# Mutating a minibinder against an EF-hand protein

The target is an EF-hand domain-containing protein from Malvaceae.

Target sequence: MLCFNHSSPKSISSTCRRKTPGPVPITEAQLKATFKSFDVNKDGRLSKEELRNAFASLGAYIPRWRASRGLSLADGNGDGYVSDDELDDLVKYAMKYGYTIG

Starting minibinder: SMSYLDRRLFRIILRYLPRYIGSGGDKNVAKRAVRQMKKEGFTRSEVRMHMNALHDHFERIAKKNPKAKKFFDDLEKESIKFDWGDQ

Predicted structure:
Amino acid sequence: MLCFNHSSPKSISSTCRRKTPGPVPITEAQLKATFKSFDVNKDGRLSKEELRNAFASLGAYIPRWRASRGLSLADGNGDGYVSDDELDDLVKYAMKYGYTIG
Amino acid sequence: SMSYLDRRLFRIILRYLPRYIGSGGDKNVAKRAVRQMKKEGFTRSEVRMHMNALHDHFERIAKKNPKAKKFFDDLEKESIKFDWGDQ
């Protein structure tokens, strides 16, 4: 179990002494949830910038390049966004990079 | 600013990038760079974290030398395939 410290004061995080388990492979469901969490304006689709931030969070070597390729593969209607119904193609692409949780 | 481990990783990149370009883009040069990273004590997770931390530097290098983009792509692919000895 990961011990998260979202917007908490640092003193609260210092009382959470649980060791983080070693990195584990992300599942497709977790990866999809991760991408959805970067839809910050909640418009039901992911911009190239939101994709870049998601790949940065996942640990991509060069997030801008992953986002550009992921968008190219998943943006079926060519509008420059990845909608919720296009996420499966994006997830399939991202699974190739061995991202981990933890 | 760059950490000590970031600097060590960056030095490996600077050693192998010219060899990669001089070889005409031989992916085995990228594999040797990954092998050197393991030899210097990096884990798969540490390389991923430090490569991500350095991505702005690598983007700048690729702007000046477009062949470097292919090196970084091959480096990531070879790192995924590489036997780090992890479970």

Nothing here is measured in a lab: every structure and every outcome is a computed prediction.

## E76D

Is E76D bad news for binding? Yes, predicted binding suffers badly. In the starting design, E76 on the binder's fourth helix lies against target Y61 and Y97 and forms a salt bridge with target R66. Aspartate keeps the charge but is one carbon shorter, and the variant has no reliable placement on the target. Charge alone seems insufficient without glutamate's reach. The starting design remains the incumbent, the best design so far and the base for the next variant.

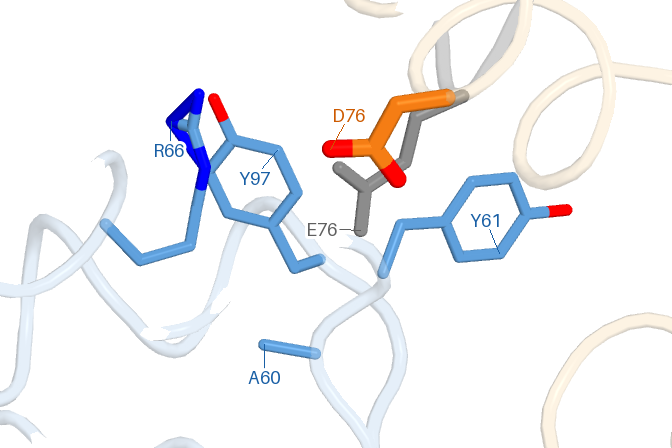
E76D laid onto the earlier pose, with the old side chain gray, the new one orange, and target A60, Y61, R66 and Y97 blue. Throughout, dashed lines are the polar contacts of just the one model drawn; some don't hold up in repeat predictions, and the text doesn't count them.

## E76F

Does the E76F variant still hold onto the target as well as before? No, it is predicted to hold on far less well. Phenylalanine could in principle pack against the target's tyrosines, but it cannot replace the salt bridge to target R66, and no convincing complex emerges. This position appears to need charge as well as length.

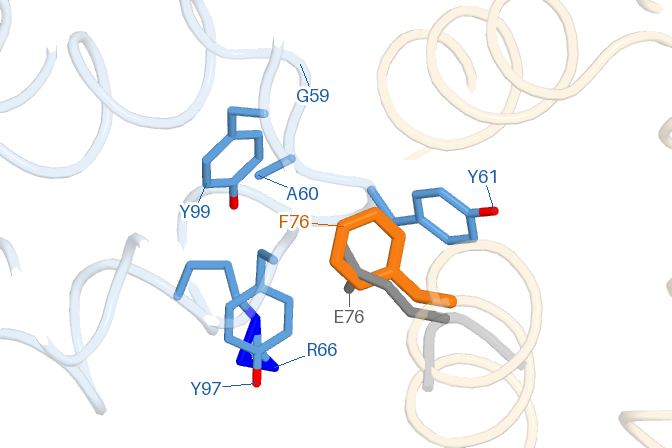
E76F overlaid on the earlier pose, beside target Y61, R66, Y97 and Y99.

## F58H/F72L/E76D

Does F58H/F72L/E76D make this a better binder? No, the prediction is for a much worse one. In the incumbent, F58 on helix 3 grazes target I62, and F72 on helix 4 rests against target W65. The variant's position is too uncertain to show what their replacements do. E76D is damaging by itself, so the other two mutations cannot be judged.

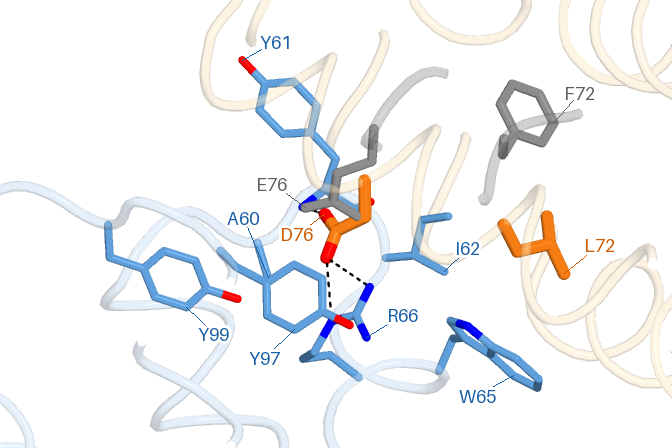
E76D and F72L with target Y61, I62, W65 and R66.

## S45T/F72Y/E76D

Is S45T/F72Y/E76D bad news for binding? Yes, modelled binding falls steeply, leaving no dependable pose. Binder S45 on helix 3 has no regular partner on the target, and F72Y adds a hydroxyl to the ring that meets target W65. The shortened acid at binder position 76 could again explain the whole loss.

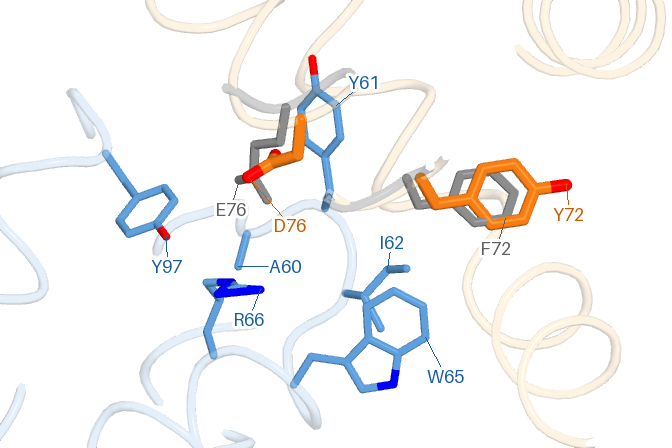
E76D and F72Y laid onto the earlier pose, near target Y61, W65 and R66.

## R48K/E59I/L75K

Does the R48K/E59I/L75K variant grip the target as well as the incumbent? No, its predicted grip is far weaker, and where it sits is unclear. On helix 3, binder R48 normally lies along target G59 and Y61, while E59 touches target I62 and pairs with target R64. The mutations remove arginine's flat guanidinium group, erase that charge pair, and put a charge at binder position 75, which skims target Y61. Any of these could contribute.

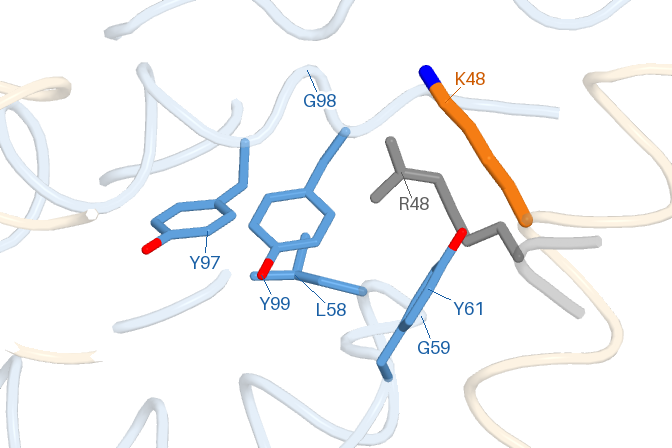
R48K overlaid on the earlier pose, with target G59, Y61 and Y97.

## S79T

Does S79T improve the binder? No, it is predicted to make it far worse. S79 on binder helix 4 forms a hydrogen bond with target Y61. Threonine keeps the hydroxyl, yet the variant finds no clear binding position. Its extra methyl branches off right beside the backbone, which may crowd the tyrosine or sit poorly in the helix.

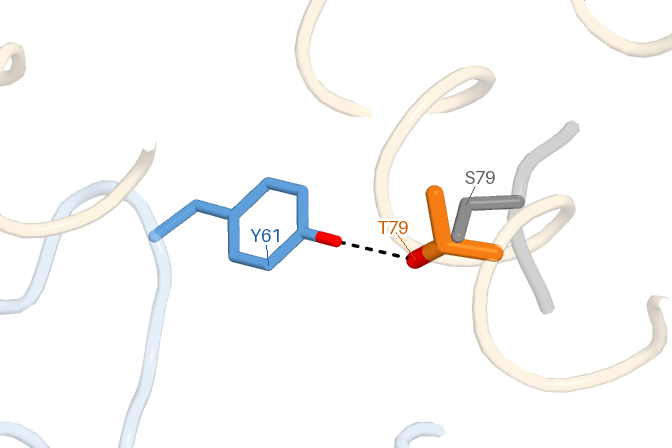
S79T beside target Y61.

## S45F/R48S/F72I

Does S45F/R48S/F72I spell trouble for binding? Yes, predicted binding drops. Binder F45, like the serine before it, makes no lasting contact, while I72 keeps target W65 and also reaches target Y61. The small S48 only brushes target G59 and Y61, where arginine packs against them. That lost packing is a plausible cause, though it is not isolated here.

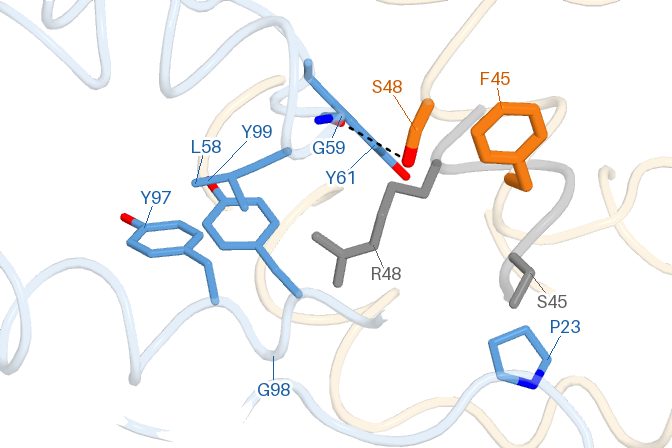
R48S and S45F with target residues including G59, Y61 and Y97.

## K69F/D73W/E76K

Does the K69F/D73W/E76K variant hold on as well as the incumbent? No, its computed hold is much poorer, with no trustworthy pose. In the incumbent, K69 leans on target W65, and both D73 and E76 form salt bridges with target R66. The variant strips both acids from helix 4 and puts a positive charge where one faced the arginine, probably turning attraction into repulsion.

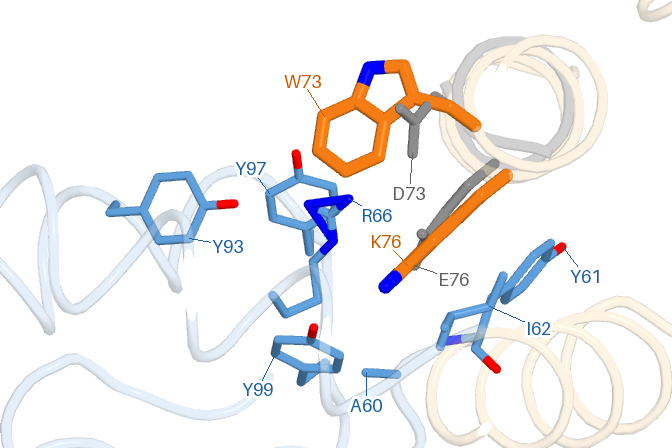
E76K and D73W laid onto the earlier pose, near target Y61, R66, Y93 and Y97.

## H55Y/F72Y/K77I

Does H55Y/F72Y/K77I make this a better binder? Yes, the prediction says it does. On binder helix 3, H55 touches only target I62, whereas the larger Y55 spreads across target I62, R64 and W65. On helix 4, Y72 keeps the contact with target W65, and I77 settles against target Y97, where lysine has no steady partner.

The added packing at positions 55 and 77 plausibly explains the gain, but no single mutation can claim it. All three are carried forward in the new incumbent.

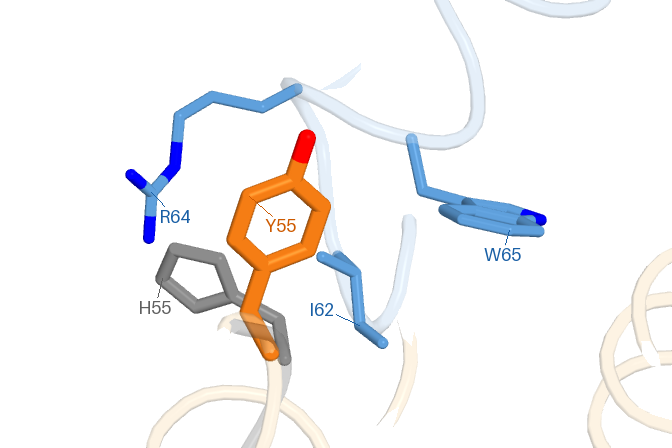
H55Y with target I62, R64 and W65, the old binder laid onto the new pose.

## R48V/E59M/K69D

Is R48V/E59M/K69D bad news for binding? Yes, expected binding suffers greatly. Some changes look attractive: binder M59 packs against target W65, and binder D69 gains a salt bridge with target R69. But V48 keeps only target Y61, losing G59. Elsewhere, binder Y55 leaves target I62, and the hydrogen bonds from binder D73 to target W65 and from binder S79 to target Y61 disappear. These scattered losses may outweigh the new charge pair.

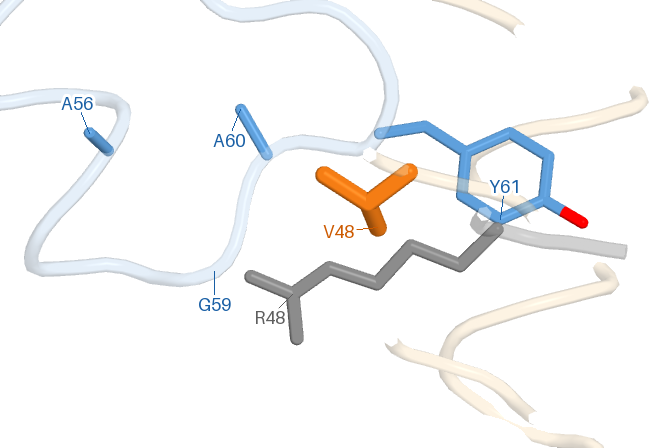
R48V with target A56, G59, A60 and Y61.

## I77D

Does the I77D variant still hold onto the target as well as before? No, it holds on far less well in the prediction. Aspartate gives up isoleucine's packing against target Y97 and finds no stable substitute. The interface also shifts: binder R48 and E76 gain hydrogen bonds to the target backbone, but R48, M51 and Y55 lose packing against target G59, Y61 and I62, respectively. Neither lysine nor aspartate engages the target from position 77, which suggests that this spot suits a hydrophobic side chain.

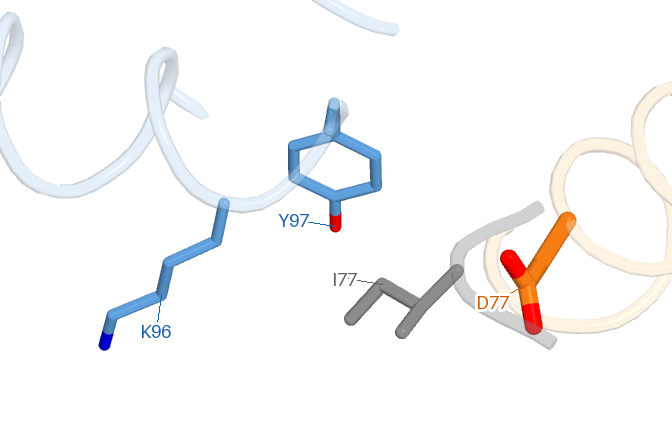
I77D beside target K96 and Y97.

## R48E/E76L/Q87Y

Is the binder any better with R48E/E76L/Q87Y? No, it is modelled as far worse and cannot be placed reliably. In this incumbent, E76 forms hydrogen bonds with target Y99 and the backbone of target Y61, alongside its salt bridge to target R66. Leucine can make none of these. R48E reverses a charge beside target G59 and Y61, while Q87Y alters the binder's tail, which only grazes target P23. The changes at 48 and 76 are the likelier culprits.

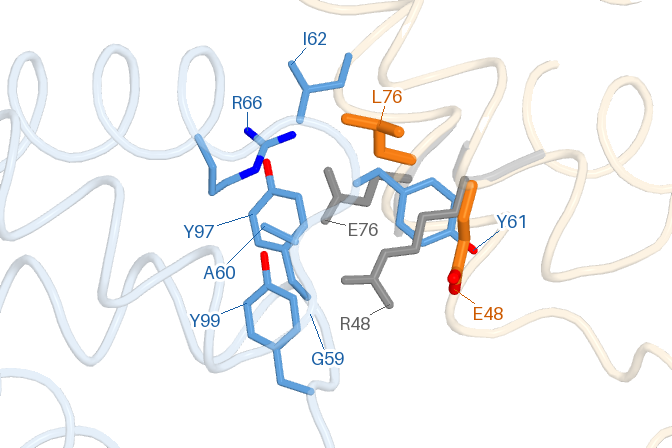
E76L and R48E overlaid on the earlier pose, with target G59, Y61, R66 and Y99.

## E76Y

Does E76Y hurt binding? Yes, predicted binding falls sharply, and no credible pose remains. Tyrosine can form hydrogen bonds, but it is bulky and offers target R66 no negative charge. Like the other replacements at binder position 76, it points to a site fitted to glutamate's particular length and charge.

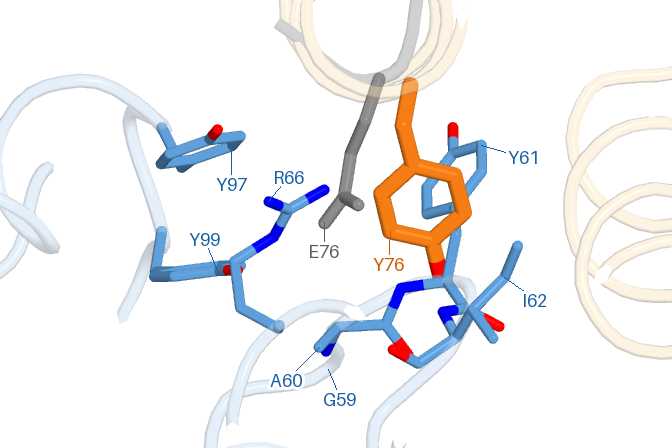
E76Y laid onto the earlier pose, among target Y61, R66, Y97 and Y99.

## R48Q

Does the R48Q variant keep its hold on the target? No, its predicted hold is much weaker, and its placement is uncertain. Glutamine is shorter than arginine and neutral, so it may fail to cover target G59 and Y61 in the same way. This single mutation shows that binder R48 matters by itself, consistent with the losses in variants carrying lysine, serine, valine or glutamate there.

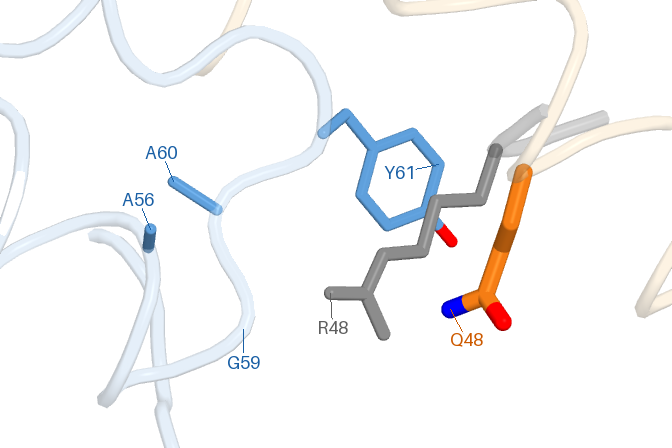
R48Q overlaid on the earlier pose, beside target A56, G59, A60 and Y61.

## F58L

Does F58L make for a better binder? No, the computed result is a far worse one, without a settled pose. In the incumbent, F58 on helix 3 rests against target I62. Leucine is also hydrophobic, but smaller. The ring may be needed to reach the target or to brace the binder's own helices; the contacts do not settle which.

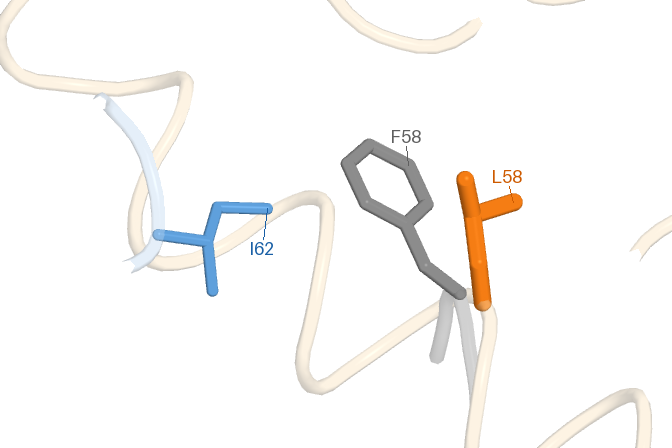
F58L laid onto the earlier pose, next to target I62.

## V47I/F58V/I80H

Is V47I/F58V/I80H bad news for binding? Yes, predicted binding suffers heavily, even though all three new side chains touch the target. Binder I47 meets target Y61, V58 meets target I62 and W65, and H80 lies against target Y97, G98 and Y99. However, position 80 loses isoleucine's contact with target Y61, and binder D73 loses its hydrogen bond to target W65. Given F58L, removing the ring is another suspect.

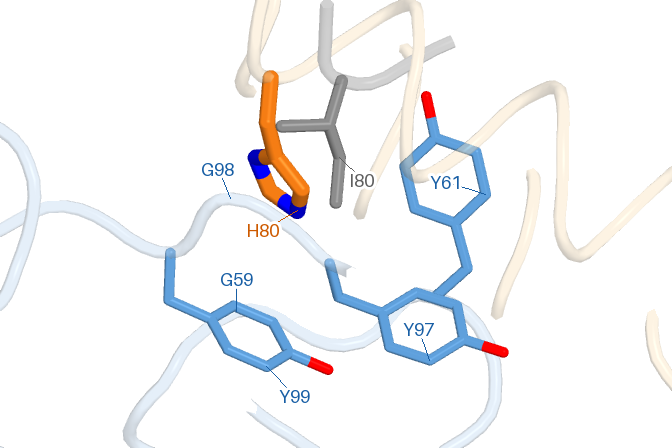
I80H with target Y61, Y97, G98 and Y99.

## S79T/I80A/Q87M

Does the S79T/I80A/Q87M variant hang on as well as the incumbent? No, it is expected to bind far more weakly, and no reliable complex appears. I80A trims away most of a binder side chain that packs against target Y61 and Y99, while Q87M changes the loosely engaged tail. S79T alone is harmful in the starting design, so the cost of I80A remains unknown.

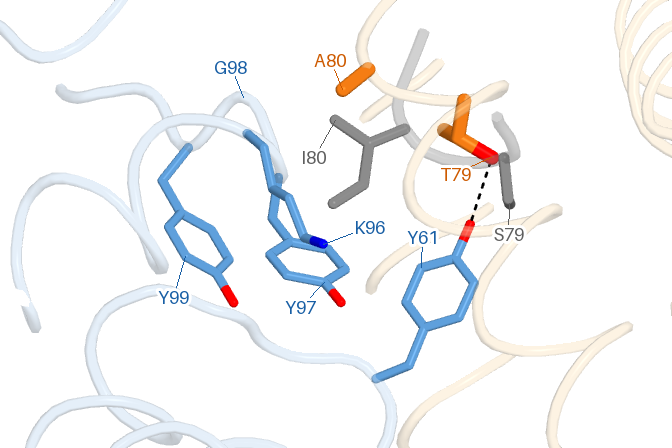
I80A and S79T near target Y61, Y97 and Y99.

## S79M

Does S79M make this a better binder? Yes, predicted binding improves. Methionine lacks serine's hydroxyl, but it still packs against target Y61 and forms a hydrogen bond to it through its own backbone. Binder W84 also gains a hydrogen bond to that tyrosine, and binder R48 gains one to the backbone of target G59, although binder M51 loses touch with Y61.

The contrast with S79T suggests that shape matters more than the hydroxyl: a flexible, unbranched chain may fit where a branched one cannot. This variant becomes the incumbent.

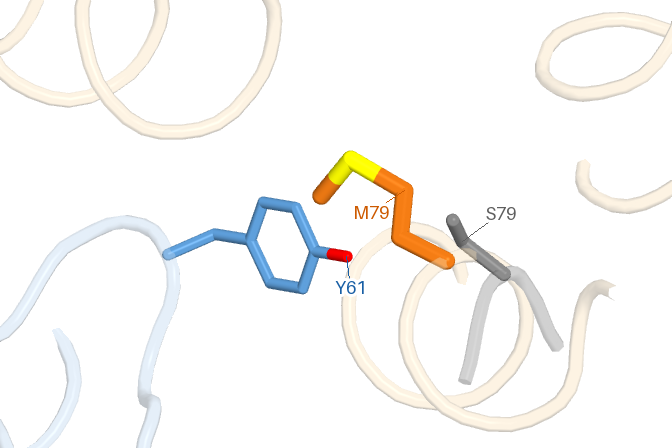
S79M beside target Y61.

## R44K/V47L/N52D

Is R44K/V47L/N52D bad news for binding? No, it is good news: predicted binding rises. All three positions lie on binder helix 3. K44 packs against target Y61, which arginine only skims, and L47 maintains valine's contact with the same ring.

The biggest change in contacts is at binder position 52. Asparagine merely brushes the target, whereas D52 forms a salt bridge with target R52, packs against target I62, P63 and R64, and makes a hydrogen bond to the R64 backbone. An acid plausibly suits this basic patch, though its effect is not isolated. All three mutations are kept.

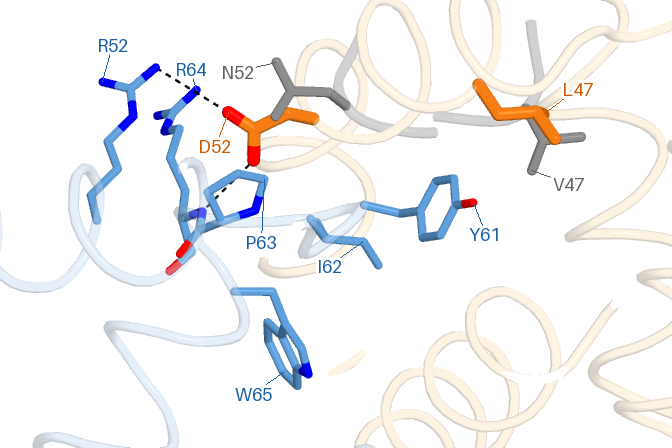
N52D and V47L with target R52, Y61, I62, P63 and R64.

## The resulting design

The best design overall carries R44K/V47L/N52D/H55Y/F72Y/K77I/S79M. It is predicted to bind far better than the start, and its interface is modelled with confidence.

Final sequence: SMSYLDRRLFRIILRYLPRYIGSGGDKNVAKRAVRQMKKEGFTKSELRMHMDALYDHFERIAKKNPKAKKFYDDLEIEMIKFDWGDQ

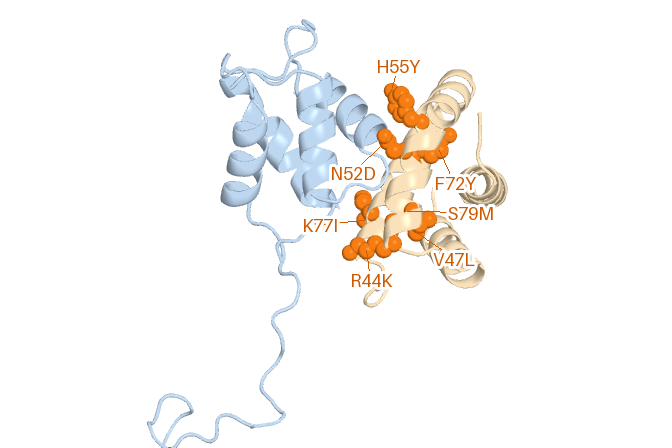
The whole final complex, with the target pale blue, the binder pale orange, and side chains that differ from the start as orange spheres.

## What this target wants from a binder

The predictions favor a binder whose third and fourth helices surround target Y61 with long or hydrophobic side chains. Binder K44, L47, R48, M51, M79 and I80 supply that packing, and W84 adds a hydrogen bond. Nearby, the favored designs use aromatic rings, with binder F58 against target I62 and binder Y55 and Y72 against target W65. A hydrophobic I77 covers target Y97.

They also favor well-placed acids facing the target's arginines. The strongest case is binder E76, which pairs with target R66 and bonds to the backbone of target Y61 and I62. Binder D73 pairs with target R66 and R69, and binder D52 with target R52, though neither position is tested alone.

The changes to avoid in the binder are replacing E76 or R48, shrinking F58, putting aspartate at 77 and putting threonine at 79. Chemical similarity is no guarantee here: E76D, S79T and F58L all look mild, yet each brings a large loss in predicted binding.